Nanobody variants against a RES domain-containing protein from Sphingomonadales

Target sequence: MDVWPDNWPIVRAFTAISTQWRTAPIGMGAYRYLGLDYTAAKAGLEMAGITVTAEQWKGVRVMERAATIELNGGEG

Starting nanobody, numbered sequentially along the chain: QVQLQESGGGLVQPGGSLRLSCAASGDFSKIDIVGWYRQAPGHQRELVAVKIGREFIGYTESVKGRFTISRDNARKMVYLQMNSLKPEDTAVYYCNAQRAAPVGAPESEYLYWGQGTQVTVSS

Modelled complex:
């Protein structure tokens, strides 16, 4: 069975933490996105009162990878 | 900086439809997440619908199948089409936008809210 983004808790969690990126500057005000800062993400979820299971966290990681590719311009 | 302004709220009978619009000004091209929140009297503001990038869309259970979020980058607009409205949908609806930002960036650089538009569904 697909553990996918029809799962509201995963989407809600990602939305809460999607501003905590590790980055490397690449010039002209642009960044290469390296992934979420998990320490900051954990703190963000706690402050938002959001609890995720280990299975739900896997879904968040799928969203993180997809978002990282998109933010770095990996779409043709 | 991005500024958001909602419109399209109003009074509607149960079963009716409304289309909320959210006009963005400023640098909308950097916005990665757009969403709609709502707040009814005596309740906390809740996330209703969110669009993340081009592929991921999520809805809270009570609106799934009735509400549709969309985004028009050329016009700098975010929309919420609300069908089959129920009295329980009565709330102030807020447009929200977020951009990816490095850890430590000030909130004003990555998180933006509209002023809200009232939706009232009454029999």
């Amino acid at each position: 069975m697909d553990v996918w983004p029809d799962n509201w808790p995963i989407v809600r969690a990602f939305t809460a933490i999607s501003t905590q990126w590790r980055t490397a500057p690449i010039g002209m005000g642009a960044y290469r996105y390296l992934g979420l800062d998990y320490t900051a993400a954990k703190a963000g979820l706690e402050m938002a009162g959001i609890t995720v299971t280990a299975e739900q966290w896997k879904g968040v990681r799928v969203m993180e990878r997809a978002a990282t590719i998109e933010l770095n311009g990996g779409e043709g | 900086q991005v500024q958001l302004q909602e419109s399209g709220g109003g009074l509607v009978q149960p079963g009716g439809s409304l289309r909320l619009s959210c006009a963005a000004s400023g640098d909308f091209s950097k916005i990665d997440i757009v969403g709609w929140y709502r707040q009814a009297p005596g309740h906390q503001r809740e996330l209703v619908a969110v669009k993340i990038g081009r592929e991921f869309i999520g809805y809270t259970e009570s609106v799934k199948g009735r509400f549709t979020i969309s985004r028009d980058n050329a016009r700098k607009m975010v929309y919420l089409q609300m069908n089959s409205l129920k009295p329980e949908d009565t709330a102030v609806y807020y447009c929200n936008a977020q951009r990816a930002a490095p850890v430590g960036a000030p909130e004003s650089e990555y998180l933006y809210w509209g002023q809200g538009t009232q939706v009232t569904v009454s029999s």

Nothing here has been tested at the bench: the structures and all effects on binding are computed predictions.

1. Together, p.Gly53Leu in CDR2 and p.Tyr110Arg in CDR3 are predicted to boost binding greatly over the starting nanobody. Gly53 only grazes target Glu70, whereas leucine lies against Ala67, Glu70 and Leu71 of that helix, plausibly filling vacant space. Arg110 keeps the tyrosine's contact with target loop residue Thr19 and adds a hydrogen bond to its backbone. This comparison cannot divide the credit, and both mutations are carried forward as the new reference.

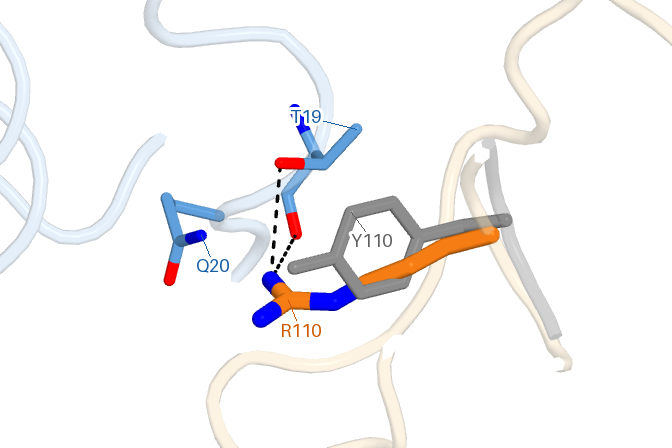
The p.Tyr110Arg site beside target Thr19 and Gln20, with the old side chain in gray, the new one in orange and target residues in blue. Only one of the repeated predictions is pictured each time, with dashes for its possible hydrogen bonds; the text follows the consensus of the predictions, so the two can differ.

2. The pair p.Ser29Phe (CDR1) and p.Leu111Asn (CDR3) is predicted to be neutral. Neither position holds a lasting contact with the target before or after, which probably explains why such different side chains are tolerated. Binder Val103 loses its packing against target Gln20 at no evident cost. The reference stays.

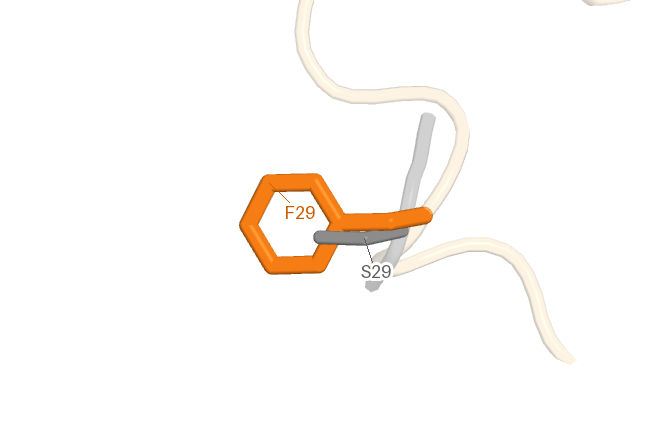
The p.Ser29Phe site, with no target residue near enough to draw.

3. With p.Arg54Ser in CDR2 and p.Val103Ile in CDR3, predicted binding is essentially unchanged. Serine gives up the arginine's salt bridge and packing with target Glu70, but keeps the backbone hydrogen bond and makes a side-chain one. Ile103 preserves the valine's contacts and adds packing against target Trp21. The salt bridge looks dispensable, unless the two effects cancel. Neither mutation is kept.

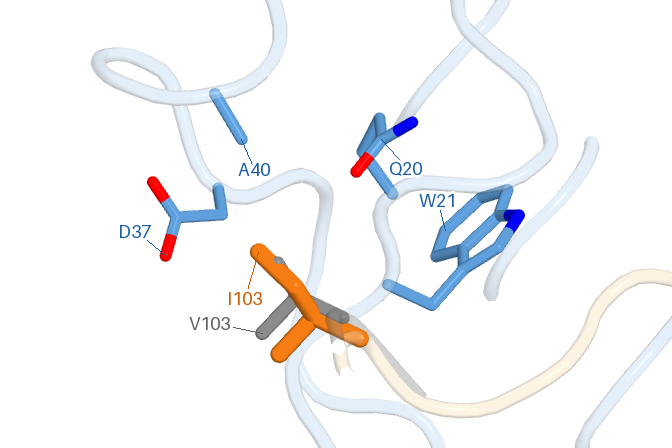
The p.Val103Ile site with target Gln20, Trp21, Asp37 and Ala40.

4. The modelled interface improves with p.Gly58Asn in CDR2. Glycine scarcely reaches target Trp8 and Val11; asparagine rests against both and hydrogen-bonds to Asp6. A small amide seems well suited to this spot, where a hydrophobic helix surface meets an acidic loop residue. Nearby, binder Ile52 and Leu53 gain contact with target Trp4, and binder Phe56 trades target Ala66 for Val11. Binder Arg110 loses its bond to the backbone of target Thr19, though it still hydrogen-bonds to that residue. This variant becomes the reference.

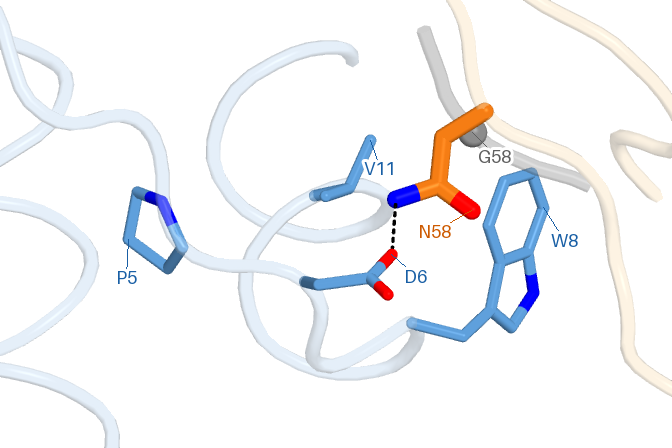
The p.Gly58Asn site with target Pro5, Asp6, Trp8 and Val11.

5. Combining p.Tyr59Leu (CDR2) with p.Arg99Leu (CDR3) is computed to be strongly unfavorable. Both sites are marginal before and after, position 59 brushing target Trp8 and position 99 brushing Ser18, so their own contacts do not explain the result. Packing shifts elsewhere: binder Ile52 and Leu53 leave target Trp4, while binder Ile33 gains target Phe14 and Thr15. One or both original residues may support the nanobody's own shape. The reference stands.

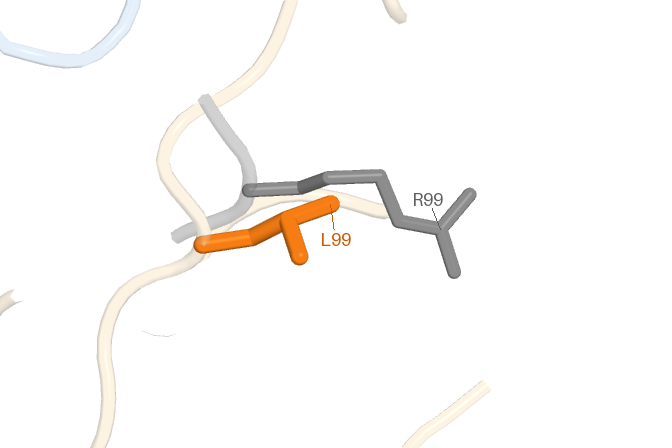
The p.Arg99Leu site, where no target residue lies close enough to be shown.

6. The CDR2 mutation p.Ile52Arg is predicted to diminish binding sharply. Isoleucine sits against the aromatic rings of target Trp4 and Phe14, while arginine abandons both and contacts Ala67. Neighboring binder residues suffer too, with Val50 losing target Trp8 and Leu53 losing target Trp4 and Ala67. A long, charged side chain is probably a poor fit for this hydrophobic patch, and Ile52 is retained.

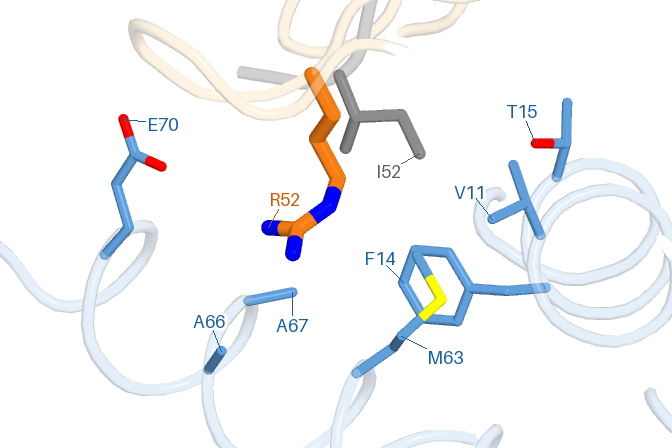
The p.Ile52Arg site among target Val11, Phe14, Thr15, Met63, Ala66, Ala67 and Glu70.

7. A variant carrying p.Val103Leu and p.Arg110Gln, both in CDR3, is predicted to bind more weakly. Leu103 reproduces the valine's contacts. Gln110 still touches target Thr19 but lacks the arginine's hydrogen bond to it and its packing against Gln20. Binder Gln98 and Ala101 also lose hydrogen bonds, to target Ser18 and Thr19 respectively. The contacts point toward position 110, although the pair does not isolate it. Both mutations are dropped.

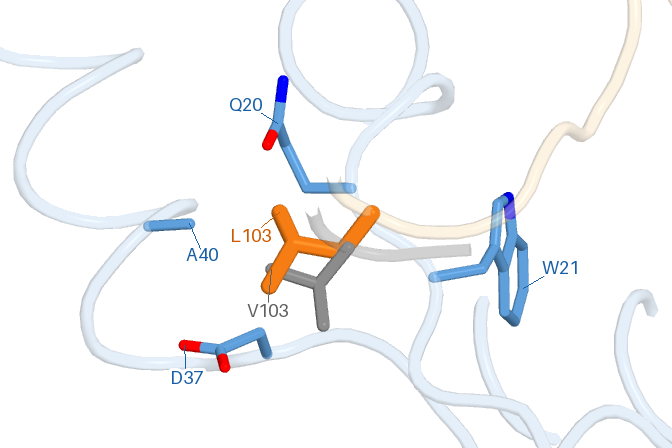
The p.Val103Leu site alongside target Gln20, Trp21, Asp37 and Ala40.

8. On its own, p.Ala101Pro in CDR3 is predicted to be highly deleterious. Ala101 forms backbone-to-backbone hydrogen bonds with target Thr19 and Trp21, where a loop runs into a strand. Proline loses these and merely leans on Thr19. Its ring leaves no amide hydrogen to donate and restricts the backbone, a likely reason that the pairing fails. Binder Arg110 also comes off target Gln20. Alanine stays.

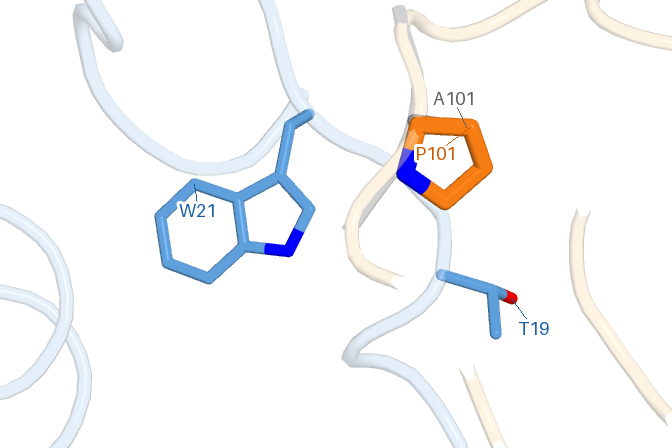
The p.Ala101Pro site next to target Thr19 and Trp21.

9. Restoring the starting residue with p.Arg110Tyr is computed to be unfavorable. Tyrosine contacts target Thr19 without hydrogen-bonding to it and no longer packs against Gln20. The backbone bond between binder Ala101 and target Thr19 disappears as well. Arginine therefore contributes in its own right in this background, perhaps because its long chain can lie along the target loop while its tip donates a hydrogen bond. The reference keeps Arg110.

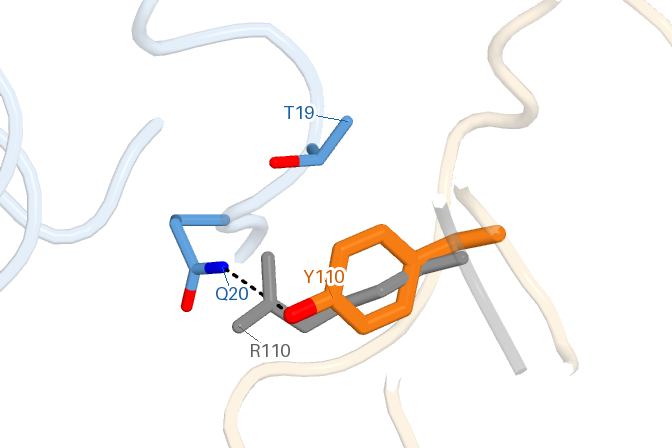
The p.Arg110Tyr site with target Thr19 and Gln20.

10. With p.Arg110His, the modelled interface deteriorates. Histidine stays against target Thr19 but loses the hydrogen bond and the Gln20 contact, so a shorter, mostly uncharged ring seems unable to stand in for arginine. Farther away, binder Asn58 and Thr60 lose hydrogen bonds to target Asp6 and Trp8. The mutation is not adopted.

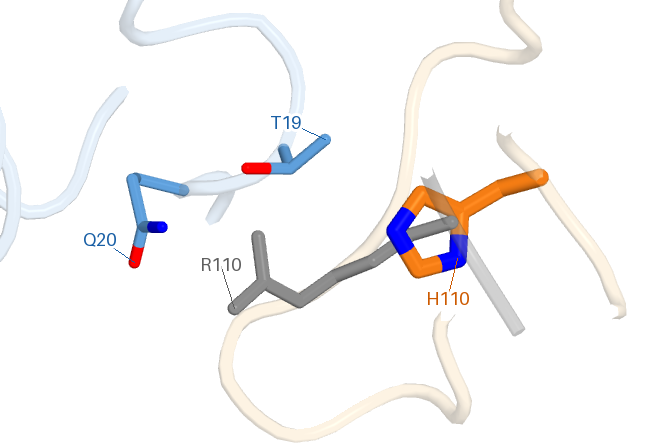
The p.Arg110His site facing target Thr19 and Gln20.

11. Pairing p.Ile33His in CDR1 with p.Arg110Leu is predicted to weaken binding substantially. Ile33 only skims target Phe14, Thr15 and Ser18, and histidine gains a hydrogen bond to Ser18. Leu110 retains packing on target Thr19 alone, and its side chain cannot hydrogen-bond. Binder Val50 and Thr60 lose interactions with target Trp8, and binder Ala100 loses its bond to target Tyr33. The new bond evidently does not compensate, though each mutation's share is unknown. The reference is unchanged.

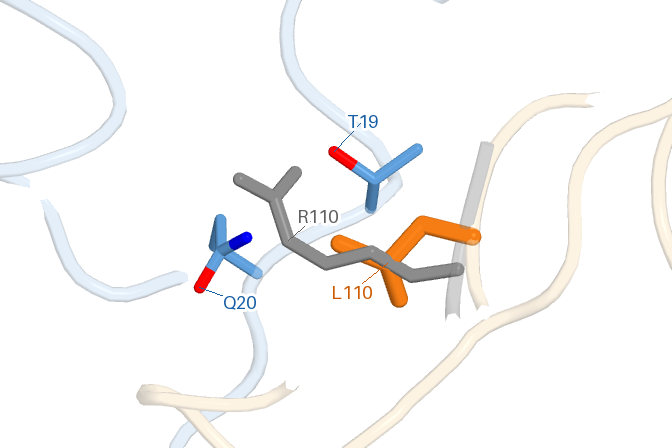
The p.Arg110Leu site near target Thr19 and Gln20.

12. The single mutation p.Arg110Asn is predicted to diminish binding. Asparagine hardly reaches target Thr19, and the arginine's hydrogen bond and Gln20 contact are gone. As in the glutamine variant, binder Gln98 and Ala101 lose their bonds to target Ser18 and Thr19. Polarity alone appears insufficient here without arginine's reach or charge, and Arg110 remains.

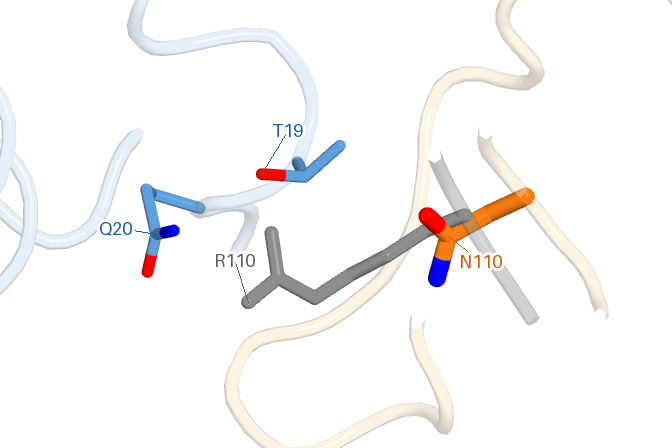
The p.Arg110Asn site with target Thr19 and Gln20.

13. In CDR2, p.Tyr59Phe is computed to make no appreciable difference. Either ring makes only glancing contact with target Trp8, and the rest of the interface holds. The hydroxyl seems unnecessary, but whether the ring matters is unresolved, since leucine appears here only alongside another mutation. The reference retains tyrosine.

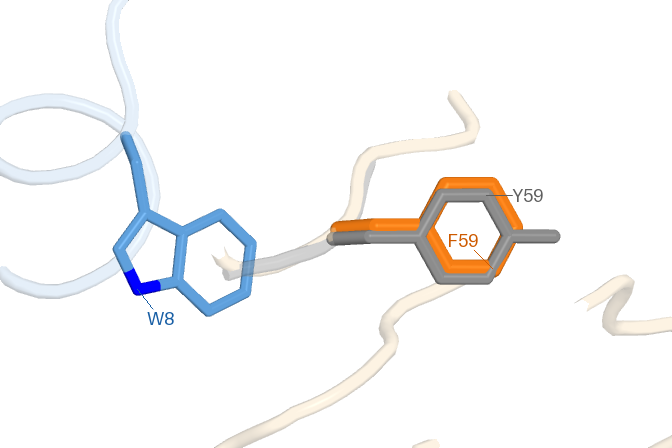
The p.Tyr59Phe site beside target Trp8.

14. The modelled interface deteriorates markedly with p.Phe56Leu (CDR2) plus p.Ala101Pro. The smaller Leu56 keeps target Trp4 and Val11 but loses Met63. Pro101 again forfeits the backbone bonds to target Thr19 and Trp21. Because proline alone already carries a large predicted penalty, this variant says little about leucine at position 56. Neither mutation goes forward.

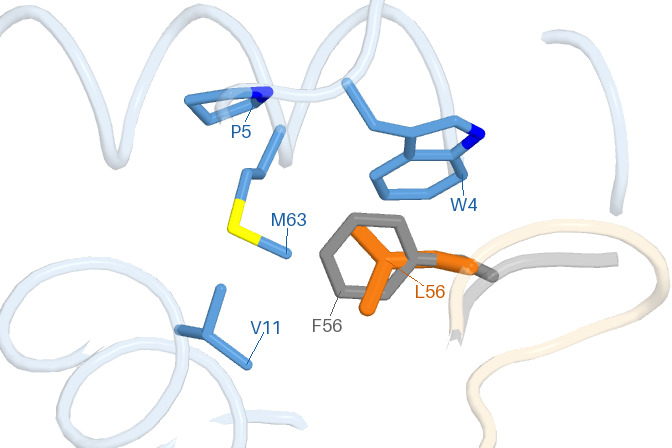
The p.Phe56Leu site with target Trp4, Pro5, Val11 and Met63.

15. With p.Asp32Thr in CDR1 and p.Ile52Leu in CDR2, the nanobody is predicted to bind far more weakly. Threonine, like aspartate, only grazes target Leu71. Leu52 holds target Phe14 but loses Trp4, while binder Leu53 loses target Leu71 and binder Ala101 loses its bond to target Thr19. Isoleucine's branching may matter as well as its hydrophobicity, but the change at position 32 could also be responsible. The reference stays.

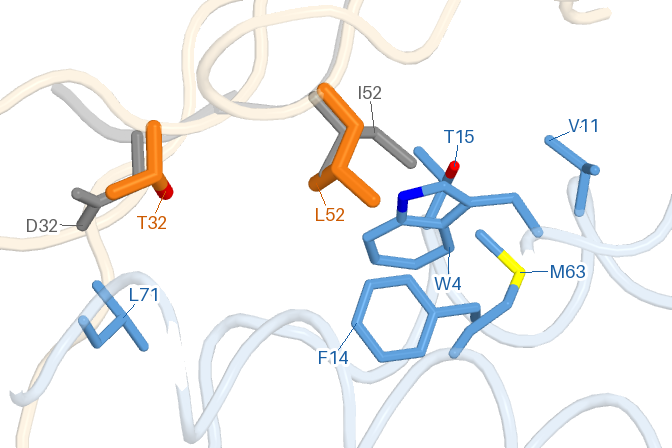
The p.Ile52Leu and p.Asp32Thr sites with target Trp4, Val11, Phe14, Thr15, Met63 and Leu71.

16. Introducing p.Asp32Phe and p.Val103Tyr together is predicted to be strongly deleterious. Phe32 makes new contacts with target Ser18, Trp21 and Leu71. Tyr103 keeps the backbone bond to target Trp21 and packing on Gln20, but loses Asp37. Meanwhile binder Leu53 leaves target Leu71, and binder Arg54 loses its backbone bond to target Glu70. The added bulk may displace existing contacts, though neither ring can be singled out. Both are discarded.

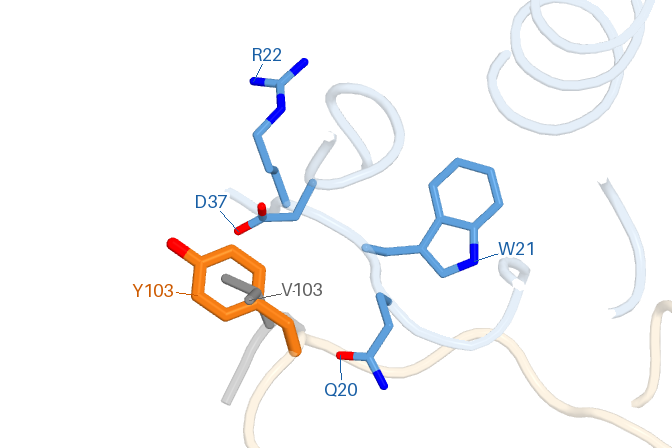
The p.Val103Tyr site with target Gln20, Trp21, Arg22 and Asp37.

17. By itself, p.Asp32Ala is computed to be unfavorable. The faint contact with target Leu71 vanishes, as does the backbone bond from binder Ala101 to target Thr19. So slight a contact hardly explains the outcome. Every variant that replaces Asp32 fares worse, which may mean that aspartate helps position the nanobody's loops. It is retained.

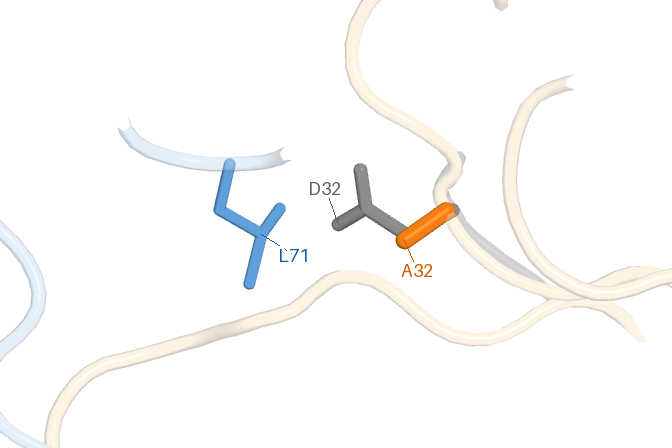
The p.Asp32Ala site near target Leu71.

The best design overall is variant 4, which carries p.Gly53Leu, p.Gly58Asn and p.Tyr110Arg. Its interface is modelled with confidence, and it is predicted to bind much more tightly than the starting nanobody.

Final sequence: QVQLQESGGGLVQPGGSLRLSCAASGDFSKIDIVGWYRQAPGHQRELVAVKILREFINYTESVKGRFTISRDNARKMVYLQMNSLKPEDTAVYYCNAQRAAPVGAPESERLYWGQGTQVTVSS

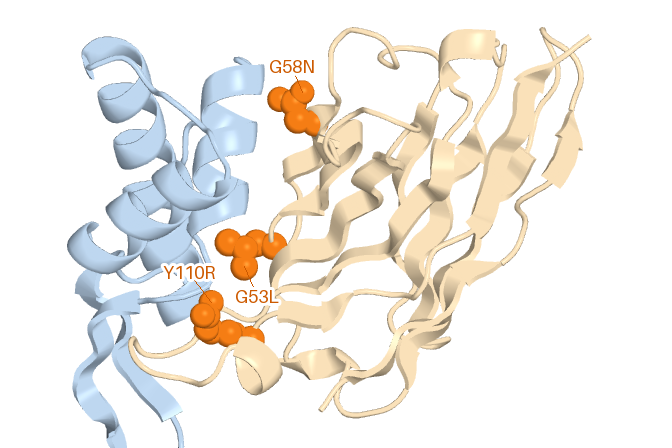
The whole final complex, with the target in pale blue, the binder in pale orange and side chains that differ from the start as orange spheres.

The predictions favor a binder that covers two regions of this target. On the largely helical surface, they favor hydrophobic CDR2 side chains: Ile52 against target Trp4 and Phe14, Leu53 against target Ala67 and Leu71, and Phe56 against target Val11 and Met63, although only position 52 is probed alone. At the edge, the small amide of Asn58 bonds to target Asp6, while binder Leu47, Val50 and Thr60 surround target Trp8.

Along target Thr19 to Trp21, the predictions favor CDR3 backbone pairing through Ala101 and Val103, a compact aliphatic side chain at 103, and the long, hydrogen-bonding Arg110, which none of its replacements matches. Binder positions 29, 54 and 111 appear tolerant, and phenylalanine serves at 59. The changes to avoid are proline at 101, arginine at 52, and loss of Arg110 or Asp32. The predictions also argue against adding bulky rings at 32 and 103 together, or treating lightly contacting positions such as 59 and 99 as free to change.